# Side-chain preferences of a minibinder against a tRNA-uridine aminocarboxypropyltransferase

An arginine projects from a helix of the target, with a tryptophan one turn before it and a tyrosine one turn after, offering a binder a positive charge between aromatic surfaces. The target is a tRNA-uridine aminocarboxypropyltransferase from Betaproteobacteria, and its partner here is a 64-residue minibinder. All structures and outcomes below are computed, and none has been confirmed by experiment.

Target sequence: MSAVSTRARCAQCLRPERTCLCPLVQPVPHAVQLLVLQHPEEELQAKGTGRLLHLCLPASRLAVGEAFEPAQLQALLHAPWQAGDAPRQAVLLYPETPHGDQLGLARQAPWPQPAPCPEDLRLVVLDATWRKSRKMLYLNPGLQALPRLALQGDLPASRYGALRKAHAPGQLSTLEAAVCALQRLAPAGPSLQPLRDAFEGLLALHALHRPE

Starting binder sequence: MTLEEMLKYLEEIIEDDKFLENYGFTKEQMKELKEDLEKEPNEPFVRFMALDASYNYEKFLKAQ

Folding the sequences together gives this model.
């Protein structure tokens, strides 16, 4: 009997010490706030990218849930996160839902006009597999109502397939999608290369230490 | 959209690799959804996913 069962997980990245993500993190202060809403089934996924994304962005929060209590969700989406902060406009990184009204969804707000500055924005990402992200949207009218940023069209080739063999070609990880969105929302913002480097480090780390 | 129409679209989606890649579906995910729809055709979340996939496919086909 070994004492391996008493080995602590890293309090920041939640991974075992030998595959800790924290050495990969080079924080990027960013004008756009990021809210990561993580499905509970992703919380301890060795191949997940949502917590790494959160660690790389000091202007971010991560909340775990599938169906959020409405007042909690309203605060996460719309309230200033610290006393004295200006409120932010929440927008959801998610594909458009054709015929959303016929699907029984809350009415989606249009994109803010005039075009918001990065400092006015809170980008909301769903850290979940496809089916679970659909469930989170379905269960949370507060998410359904947000303006959407959709990344459909030509996207950079995903490196995520190296982590999940069942990952469809062209699908982006949560981290990759967030980087694309942040670049679009703040083209004059700081380089997001440290996030891409952290992701490549995750790929390399996983290839070296295959999980059992 | 009727149940029969959704099932027909799902059969087509399963075999349309271009659509699957473009919208981030796997063949296995759509097979599972079709089976769920056949088993529980009135379950609201299953219907939501099937309708959403069907409407996205209609939009994809019109753009071809």

The arginine is the target's Arg134, flanked by Trp130 and Tyr138. In the starting model, binder helix 4 lies across this surface, with Asp52 forming a salt bridge to Arg134 and Phe45, Phe48 and Met49 packing nearby. Further along, the binder's Leu51, Tyr55 and Asn56 meet the target segment from Pro98 to Leu103, while Asp36 of binder helix 3 pairs with target Arg131.

Each round mutates the best design so far, called the reference, and is judged against it. Mutated positions always belong to the binder.

## Round 1: Phe45 to Tyr and Tyr55 to Asp

Relative to the starting design, Phe45 to Tyr with Tyr55 to Asp is predicted to strongly disfavor complex formation. Originally, Phe45 rests against target Arg134, Lys135 and Tyr138, while Tyr55 covers target His99 and Leu103 and hydrogen-bonds to Gln102. The mutant cannot be placed reliably on the target, and the effects of the added hydroxyl and the new charge cannot be separated. Neither is kept.

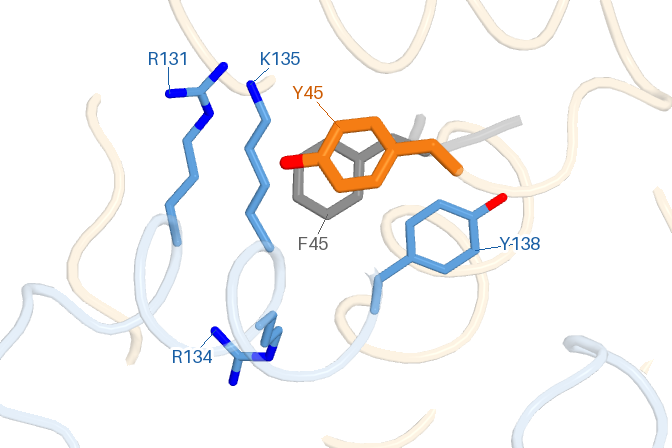
Phe45 to Tyr, with the old side chain in gray, the new one in orange, and target Arg131, Arg134, Lys135 and Tyr138 in blue. Only one of the repeated predictions is pictured each time, with dashes for its possible hydrogen bonds; the text counts only contacts that most of the models share.

## Round 2: Glu21 to Asp and Phe45 to Trp

Applied to this binder, Glu21 to Asp and Phe45 to Trp are predicted to be highly detrimental to binding. The first shortens a helix 2 side chain that touches target Pro169, and the second enlarges the ring beside target Tyr138. No dependable bound arrangement emerges, and this pair alone cannot show which mutation is responsible. The reference stands.

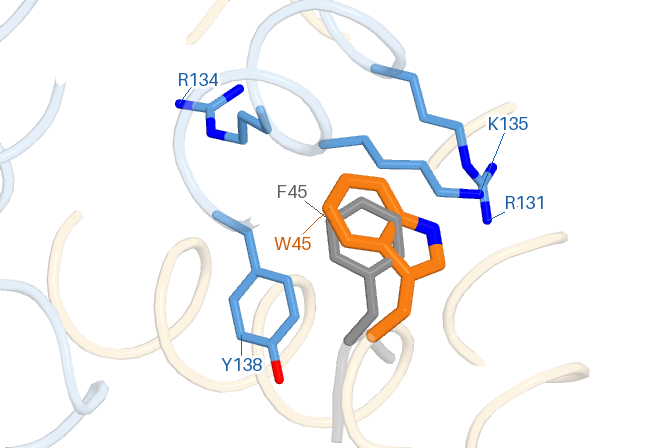
Phe45 to Trp beside target Arg131, Arg134, Lys135 and Tyr138.

## Round 3: Asp36 to Glu and Tyr55 to Gln

For Asp36 to Glu with Tyr55 to Gln, the predicted outcome is a loss of affinity. Glu36 preserves the salt bridge to target Arg131, but Gln55 lies against target Pro98 and His99, giving up the tyrosine's contacts with Gln102 and Leu103. Elsewhere, binder Tyr23 gains a hydrogen bond to target Arg134, and binder Thr26 leaves target Ala168. Poorer nonpolar packing at position 55 is a plausible cause, and the pair is set aside.

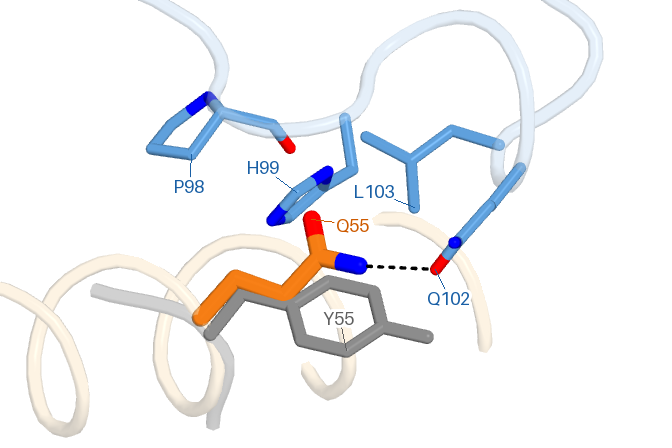
Tyr55 to Gln among target Pro98, His99, Gln102 and Leu103.

## Round 4: Phe45 to Trp

With Phe45 to Trp alone, the binder is expected to end up binding far worse. The phenyl ring's fit against target Arg134, Lys135 and Tyr138 gives way to a complex too uncertain to interpret, perhaps because the larger indole lacks room. This mutation is enough to account for the result of round 2, and Phe45 stays.

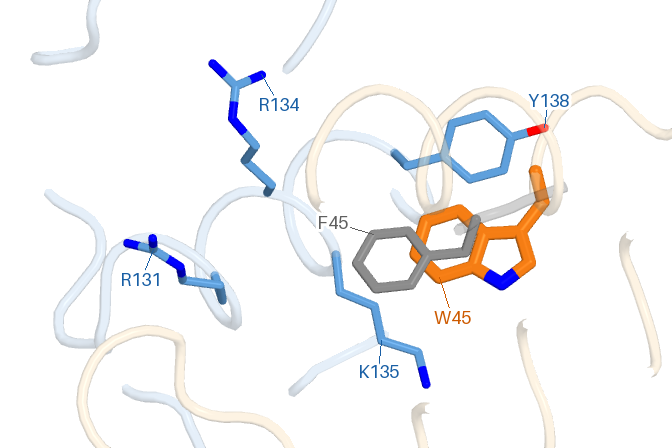
Phe45 to Trp, framed by target Arg131, Arg134, Lys135 and Tyr138.

## Round 5: Tyr55 to Leu

Relative to the reference, Tyr55 to Leu seems to favor complex formation in the model. Leucine still packs against target His99 and Leu103, and it trades the hydrogen bond to Gln102 for a packing contact. That bond therefore appears dispensable, and a compact nonpolar side chain may fit this segment more easily than a long phenol. Leu55 is carried forward.

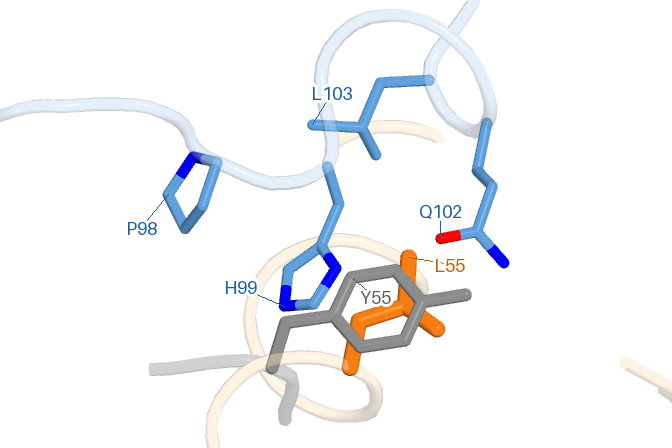
Tyr55 to Leu with target Pro98, His99, Gln102 and Leu103.

## Round 6: Lys59 to Asp

In this binder, Lys59 to Asp is predicted to be beneficial for binding. The lysine, late in helix 4, only grazes target Pro98 and His99, whereas aspartate forms a hydrogen bond to His99. A carboxylate is a good acceptor for an imidazole NH, which may explain a gain that comes despite the loss of a salt bridge between binder Glu32 and target Arg131. Asp59 joins the reference.

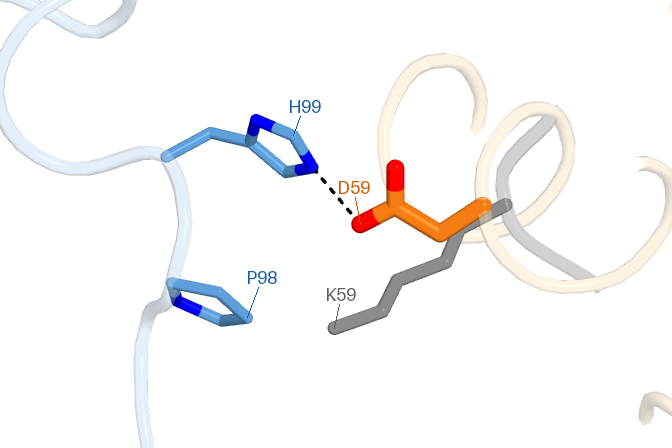
Lys59 to Asp near target Pro98 and His99.

## Round 7: Asn56 to Met

For Asn56 to Met, the prediction is essentially no change in affinity. Asparagine at this helix 4 position skims target Pro98 and His99, and methionine merely brushes His99, so its greasier side chain apparently finds little to bury. Binder Met49 gains contact with target Trp130, while a backbone hydrogen bond between binder Leu55 and target His99 disappears. Asn56 is retained.

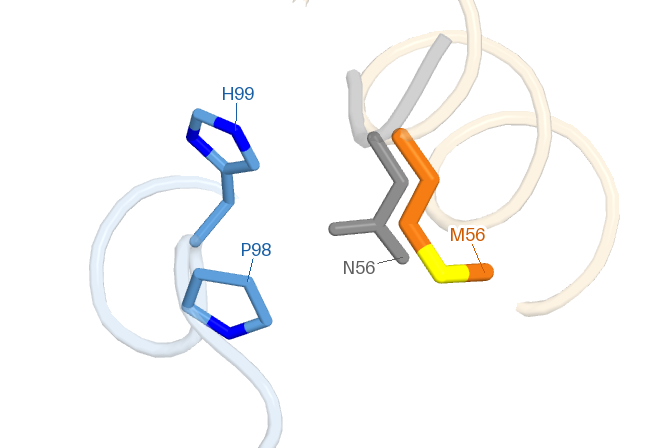
Asn56 to Met alongside target Pro98 and His99.

## Round 8: Phe45 to His and Asp52 to Gln

As for Phe45 to His with Asp52 to Gln, the modelled binder binds about as well as before. His45 keeps target Lys135 and Tyr138 but loses Arg131 and Arg134. Gln52 touches target Thr97 in place of the aspartate's Leu103 contact and Arg134 salt bridge.

The binder also shifts, bringing its Phe25 onto target Tyr94, Pro95 and Thr97. Its Phe48 and Met49 part from target Leu103 and Arg131, respectively, and its Leu55 loses the backbone bond to His99. The new packing may offset these losses, so neither mutation is shown to be harmless alone. The reference is unchanged.

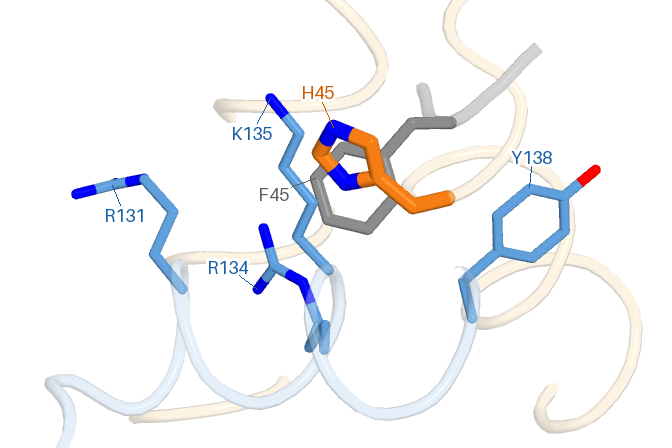
Phe45 to His facing target Arg131, Arg134, Lys135 and Tyr138.

## Round 9: Phe25 to Leu and Phe48 to Tyr

Compared with the reference, Phe25 to Leu with Phe48 to Tyr is computed to favor complex formation. Leu25, in a binder loop, keeps the contact with target Trp130 and also reaches Arg134. Tyr48 remains on target Leu103, Leu105 and Tyr138 but no longer touches Arg134. Binder Tyr23 now packs against that arginine and hydrogen-bonds to it, while binder Met30 leaves Trp130.

The benefit may come from this reorganization around Arg134, although neither mutation can be credited separately. Both are carried forward.

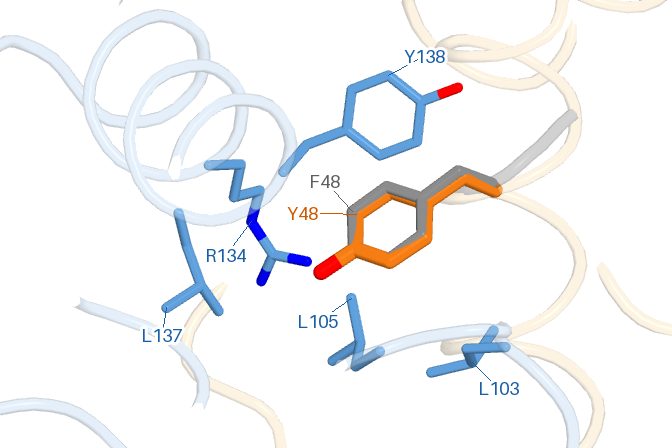
Phe48 to Tyr amid target Leu103, Leu105, Arg134, Leu137 and Tyr138.

## Round 10: Glu32 to Leu

Applied to the new reference, Glu32 to Leu is predicted to be neutral for binding. This helix 3 glutamate has only marginal contact with target Trp130 and Arg131, and leucine makes no lasting contact at all. There seems to be little at stake here, and Glu32 stays.

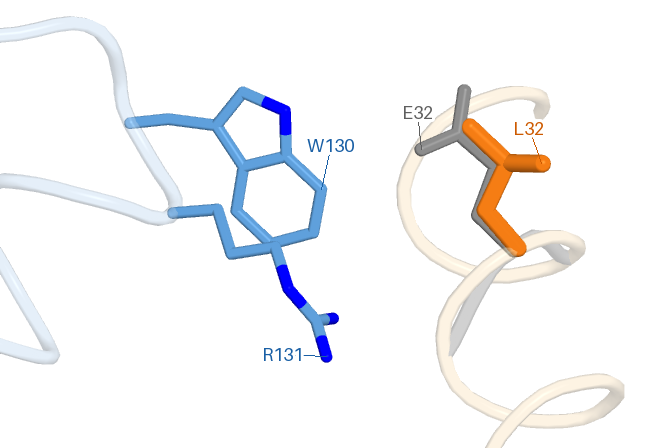
Glu32 to Leu near target Trp130 and Arg131.

## Round 11: Tyr48 to Ile

For Tyr48 to Ile, the predicted outcome is a large loss of affinity. Isoleucine still meets target Leu103 and Tyr138 but misses Leu105. Binder Leu25 also loses target Arg134, though binder Met49 gains Trp130. A short, β-branched side chain probably cannot span the hydrophobic surface covered by either phenylalanine or tyrosine. Tyr48 is retained.

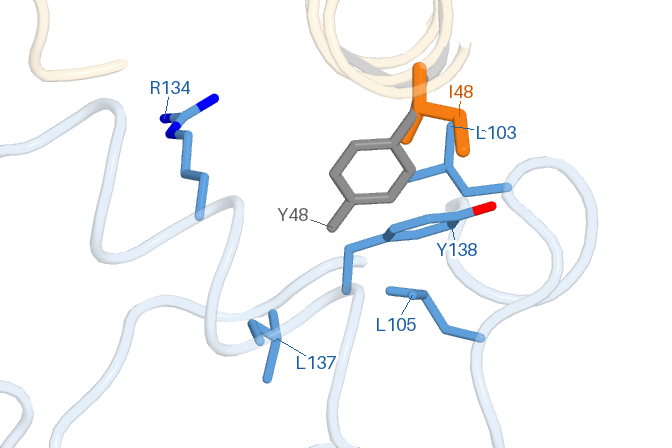
Tyr48 to Ile with target Leu103, Leu105, Arg134, Leu137 and Tyr138.

## Round 12: Tyr48 to Glu and Leu55 to Gln

With Tyr48 to Glu and Leu55 to Gln, the binder is expected to bind far worse. In the reference, Tyr48 covers target Leu103, Leu105 and Tyr138, and Leu55 sits against target His99 and Gln102. The mutant has no trustworthy bound geometry to compare. Burying a carboxylate beside leucines would be costly, but Gln55 also featured in the loss of round 3, so either mutation may contribute. Both are dropped.

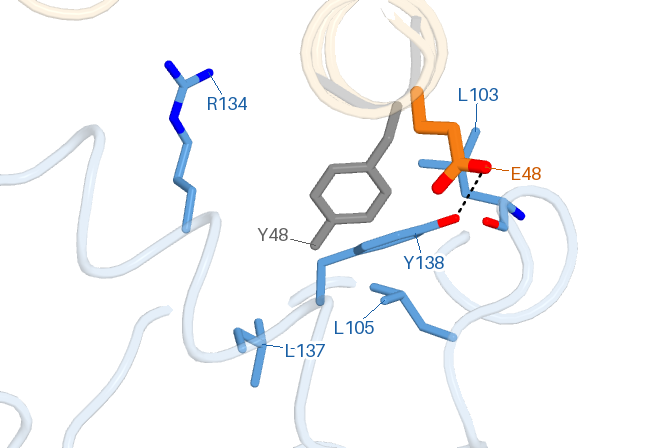
Tyr48 to Glu beside target Leu103, Leu105, Arg134, Leu137 and Tyr138.

## Round 13: Asp36 to Glu

Relative to the reference, Asp36 to Glu seems to leave modelled complex formation unaffected. Either acid forms the salt bridge to target Arg131, whose flexible side chain presumably accommodates the extra methylene. This points to Gln55 as the likelier cause of the loss in round 3, although the surrounding binder has since changed. Asp36 remains.

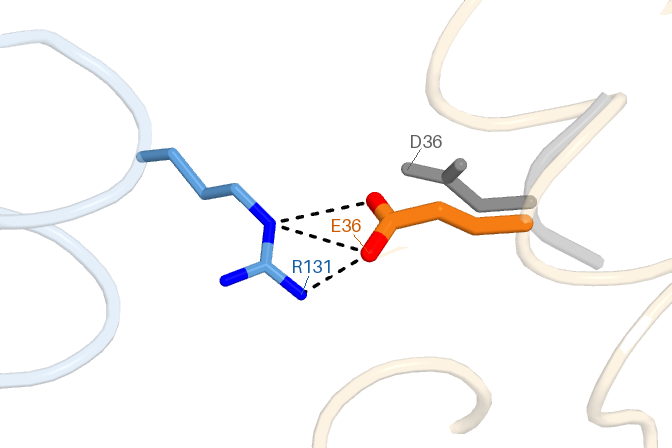
Asp36 to Glu opposite target Arg131.

## Round 14: Tyr48 to Gln and Asp52 to His

Applied together, Tyr48 to Gln and Asp52 to His are predicted to be severely detrimental to binding. Gln48 keeps target Tyr138 and hydrogen-bonds to Arg134, but abandons Leu103 and Leu105. His52 lies against target Thr97, Leu103 and Arg134 without the former salt bridge. The binder's Tyr23 and Leu25 also release Arg134, while its Met30 and Met49 settle on Trp130.

Losing the ring at position 48 is a reasonable suspect given round 11, but its share is not isolated here. The reference stands.

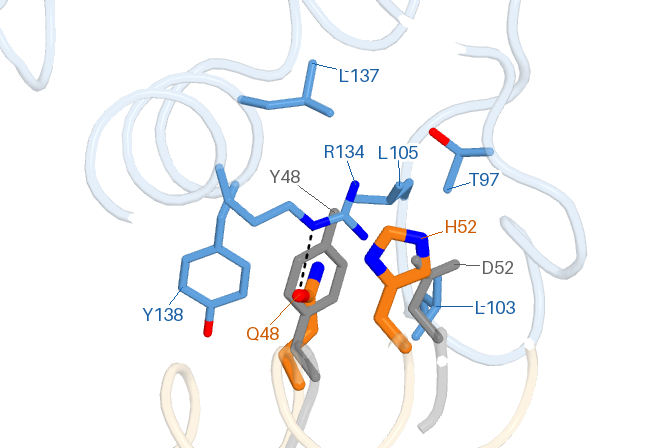
Tyr48 to Gln and Asp52 to His among target Thr97, Leu103, Leu105, Arg134, Leu137 and Tyr138.

## Round 15: Tyr23 to Glu

For Tyr23 to Glu, the computed affinity is about the same. The helix 2 tyrosine packs against target Arg134 and hydrogen-bonds to it, whereas glutamate finds no stable partner on the target despite its complementary charge. Binder Leu25 also loses Arg134, and binder Met30 gains target Trp130. The contacts do not explain why these losses cost so little. Tyr23 is kept.

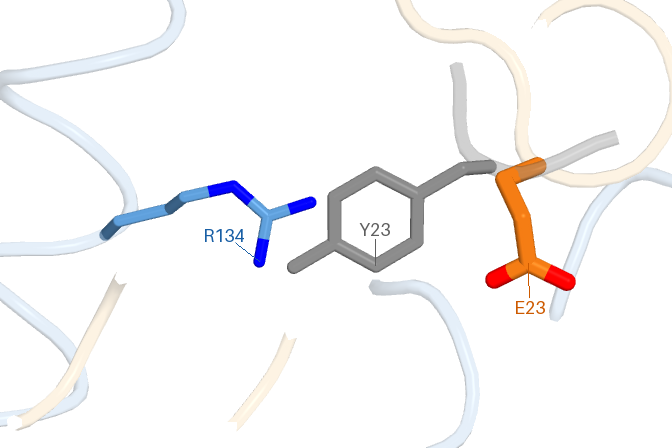
Tyr23 to Glu near target Arg134.

## Round 16: Glu32 to Ile

As for Glu32 to Ile, the binder is predicted to bind about as well as before. The glutamate's glancing approach to target Trp130 and Arg131 is replaced by no persistent contact. As with leucine, a nonpolar side chain seems to find nothing to grip here, and the mutation is not adopted.

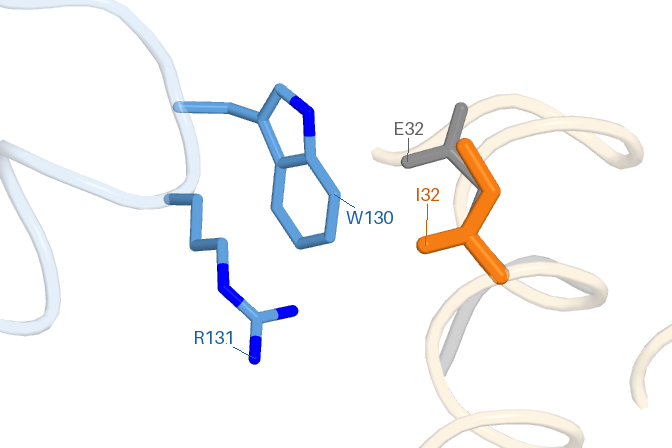
Glu32 to Ile with target Trp130 and Arg131.

## Round 17: Phe45 to Gln and Leu55 to His

Against the reference, Phe45 to Gln with Leu55 to His is predicted to strongly disfavor complex formation. Phe45 had packed against target Arg134, Lys135 and Tyr138, and Leu55 against target His99 and Gln102, but the mutant's placement is too uncertain to assign contacts. Making both positions more polar may loosen helix 4 at separate points, though their contributions are unresolved. Neither mutation is kept.

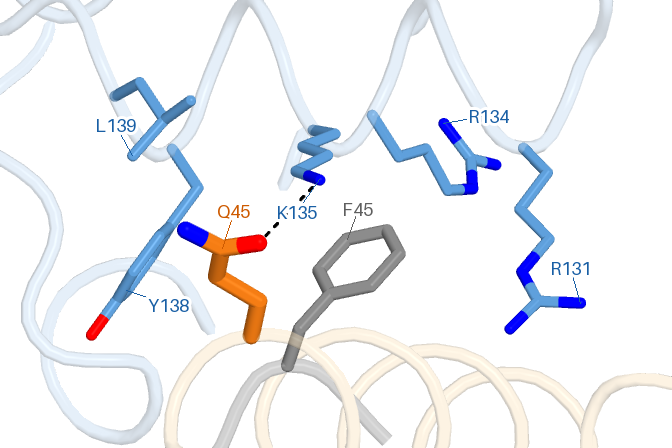
Phe45 to Gln beside target Arg131, Arg134, Lys135, Tyr138 and Leu139.

## The resulting design

The best design overall is that of round 9, which combines Phe25 to Leu, Phe48 to Tyr, Tyr55 to Leu and Lys59 to Asp. It is predicted to bind far better than the starting design, and its interface is modelled with confidence.

Final binder sequence: MTLEEMLKYLEEIIEDDKFLENYGLTKEQMKELKEDLEKEPNEPFVRYMALDASLNYEDFLKAQ

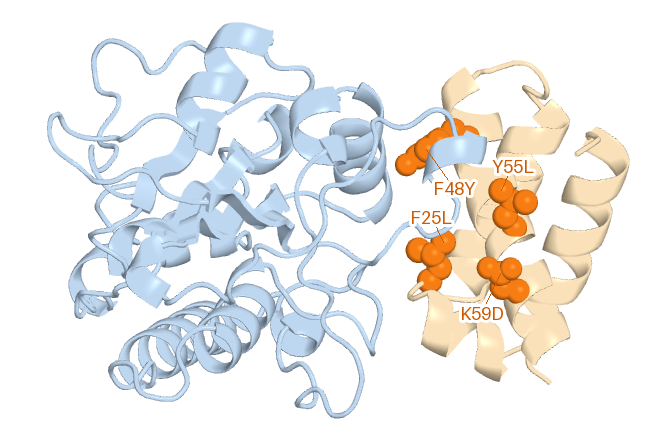
The whole final complex, with the target in pale blue, the binder in pale orange, and the side chains that differ from the start as orange spheres.

## What this target wants from a binder

The predictions favor an interface carried by binder helix 4. Position 48 prefers an aromatic ring spanning target Leu103, Leu105 and Tyr138, with tyrosine in the best design. Position 45 suits phenylalanine against target Arg134, Lys135 and Tyr138, and Asp52 supplies a salt bridge to Arg134, although histidine and glutamine are jointly tolerated at these respective positions when the binder shifts. Around target His99, the models favor a compact nonpolar leucine at 55 and a hydrogen-bonding aspartate at 59.

Outside that helix, binder Leu25, favored in combination with Tyr48, touches target Trp130 and Arg134, and either acid at position 36 pairs with target Arg131. The binder's Gly24 backbone and Gln29 hydrogen-bond to target Gln171, though their importance is untested. The substitutions tried at binder positions 23, 32 and 56 make little predicted difference.

The predictions argue most directly against tryptophan at 45 and isoleucine at 48, each very costly alone. Tyrosine or glutamine at 45, glutamate or glutamine at 48, histidine at 52, and aspartate, glutamine or histidine at 55 appear only in unfavorable pairs, so the case against each is less certain. Overall, the models favor well-sized hydrophobic side chains at 45, 48 and 55, with acidic groups placed where they can reach the target's arginines and His99.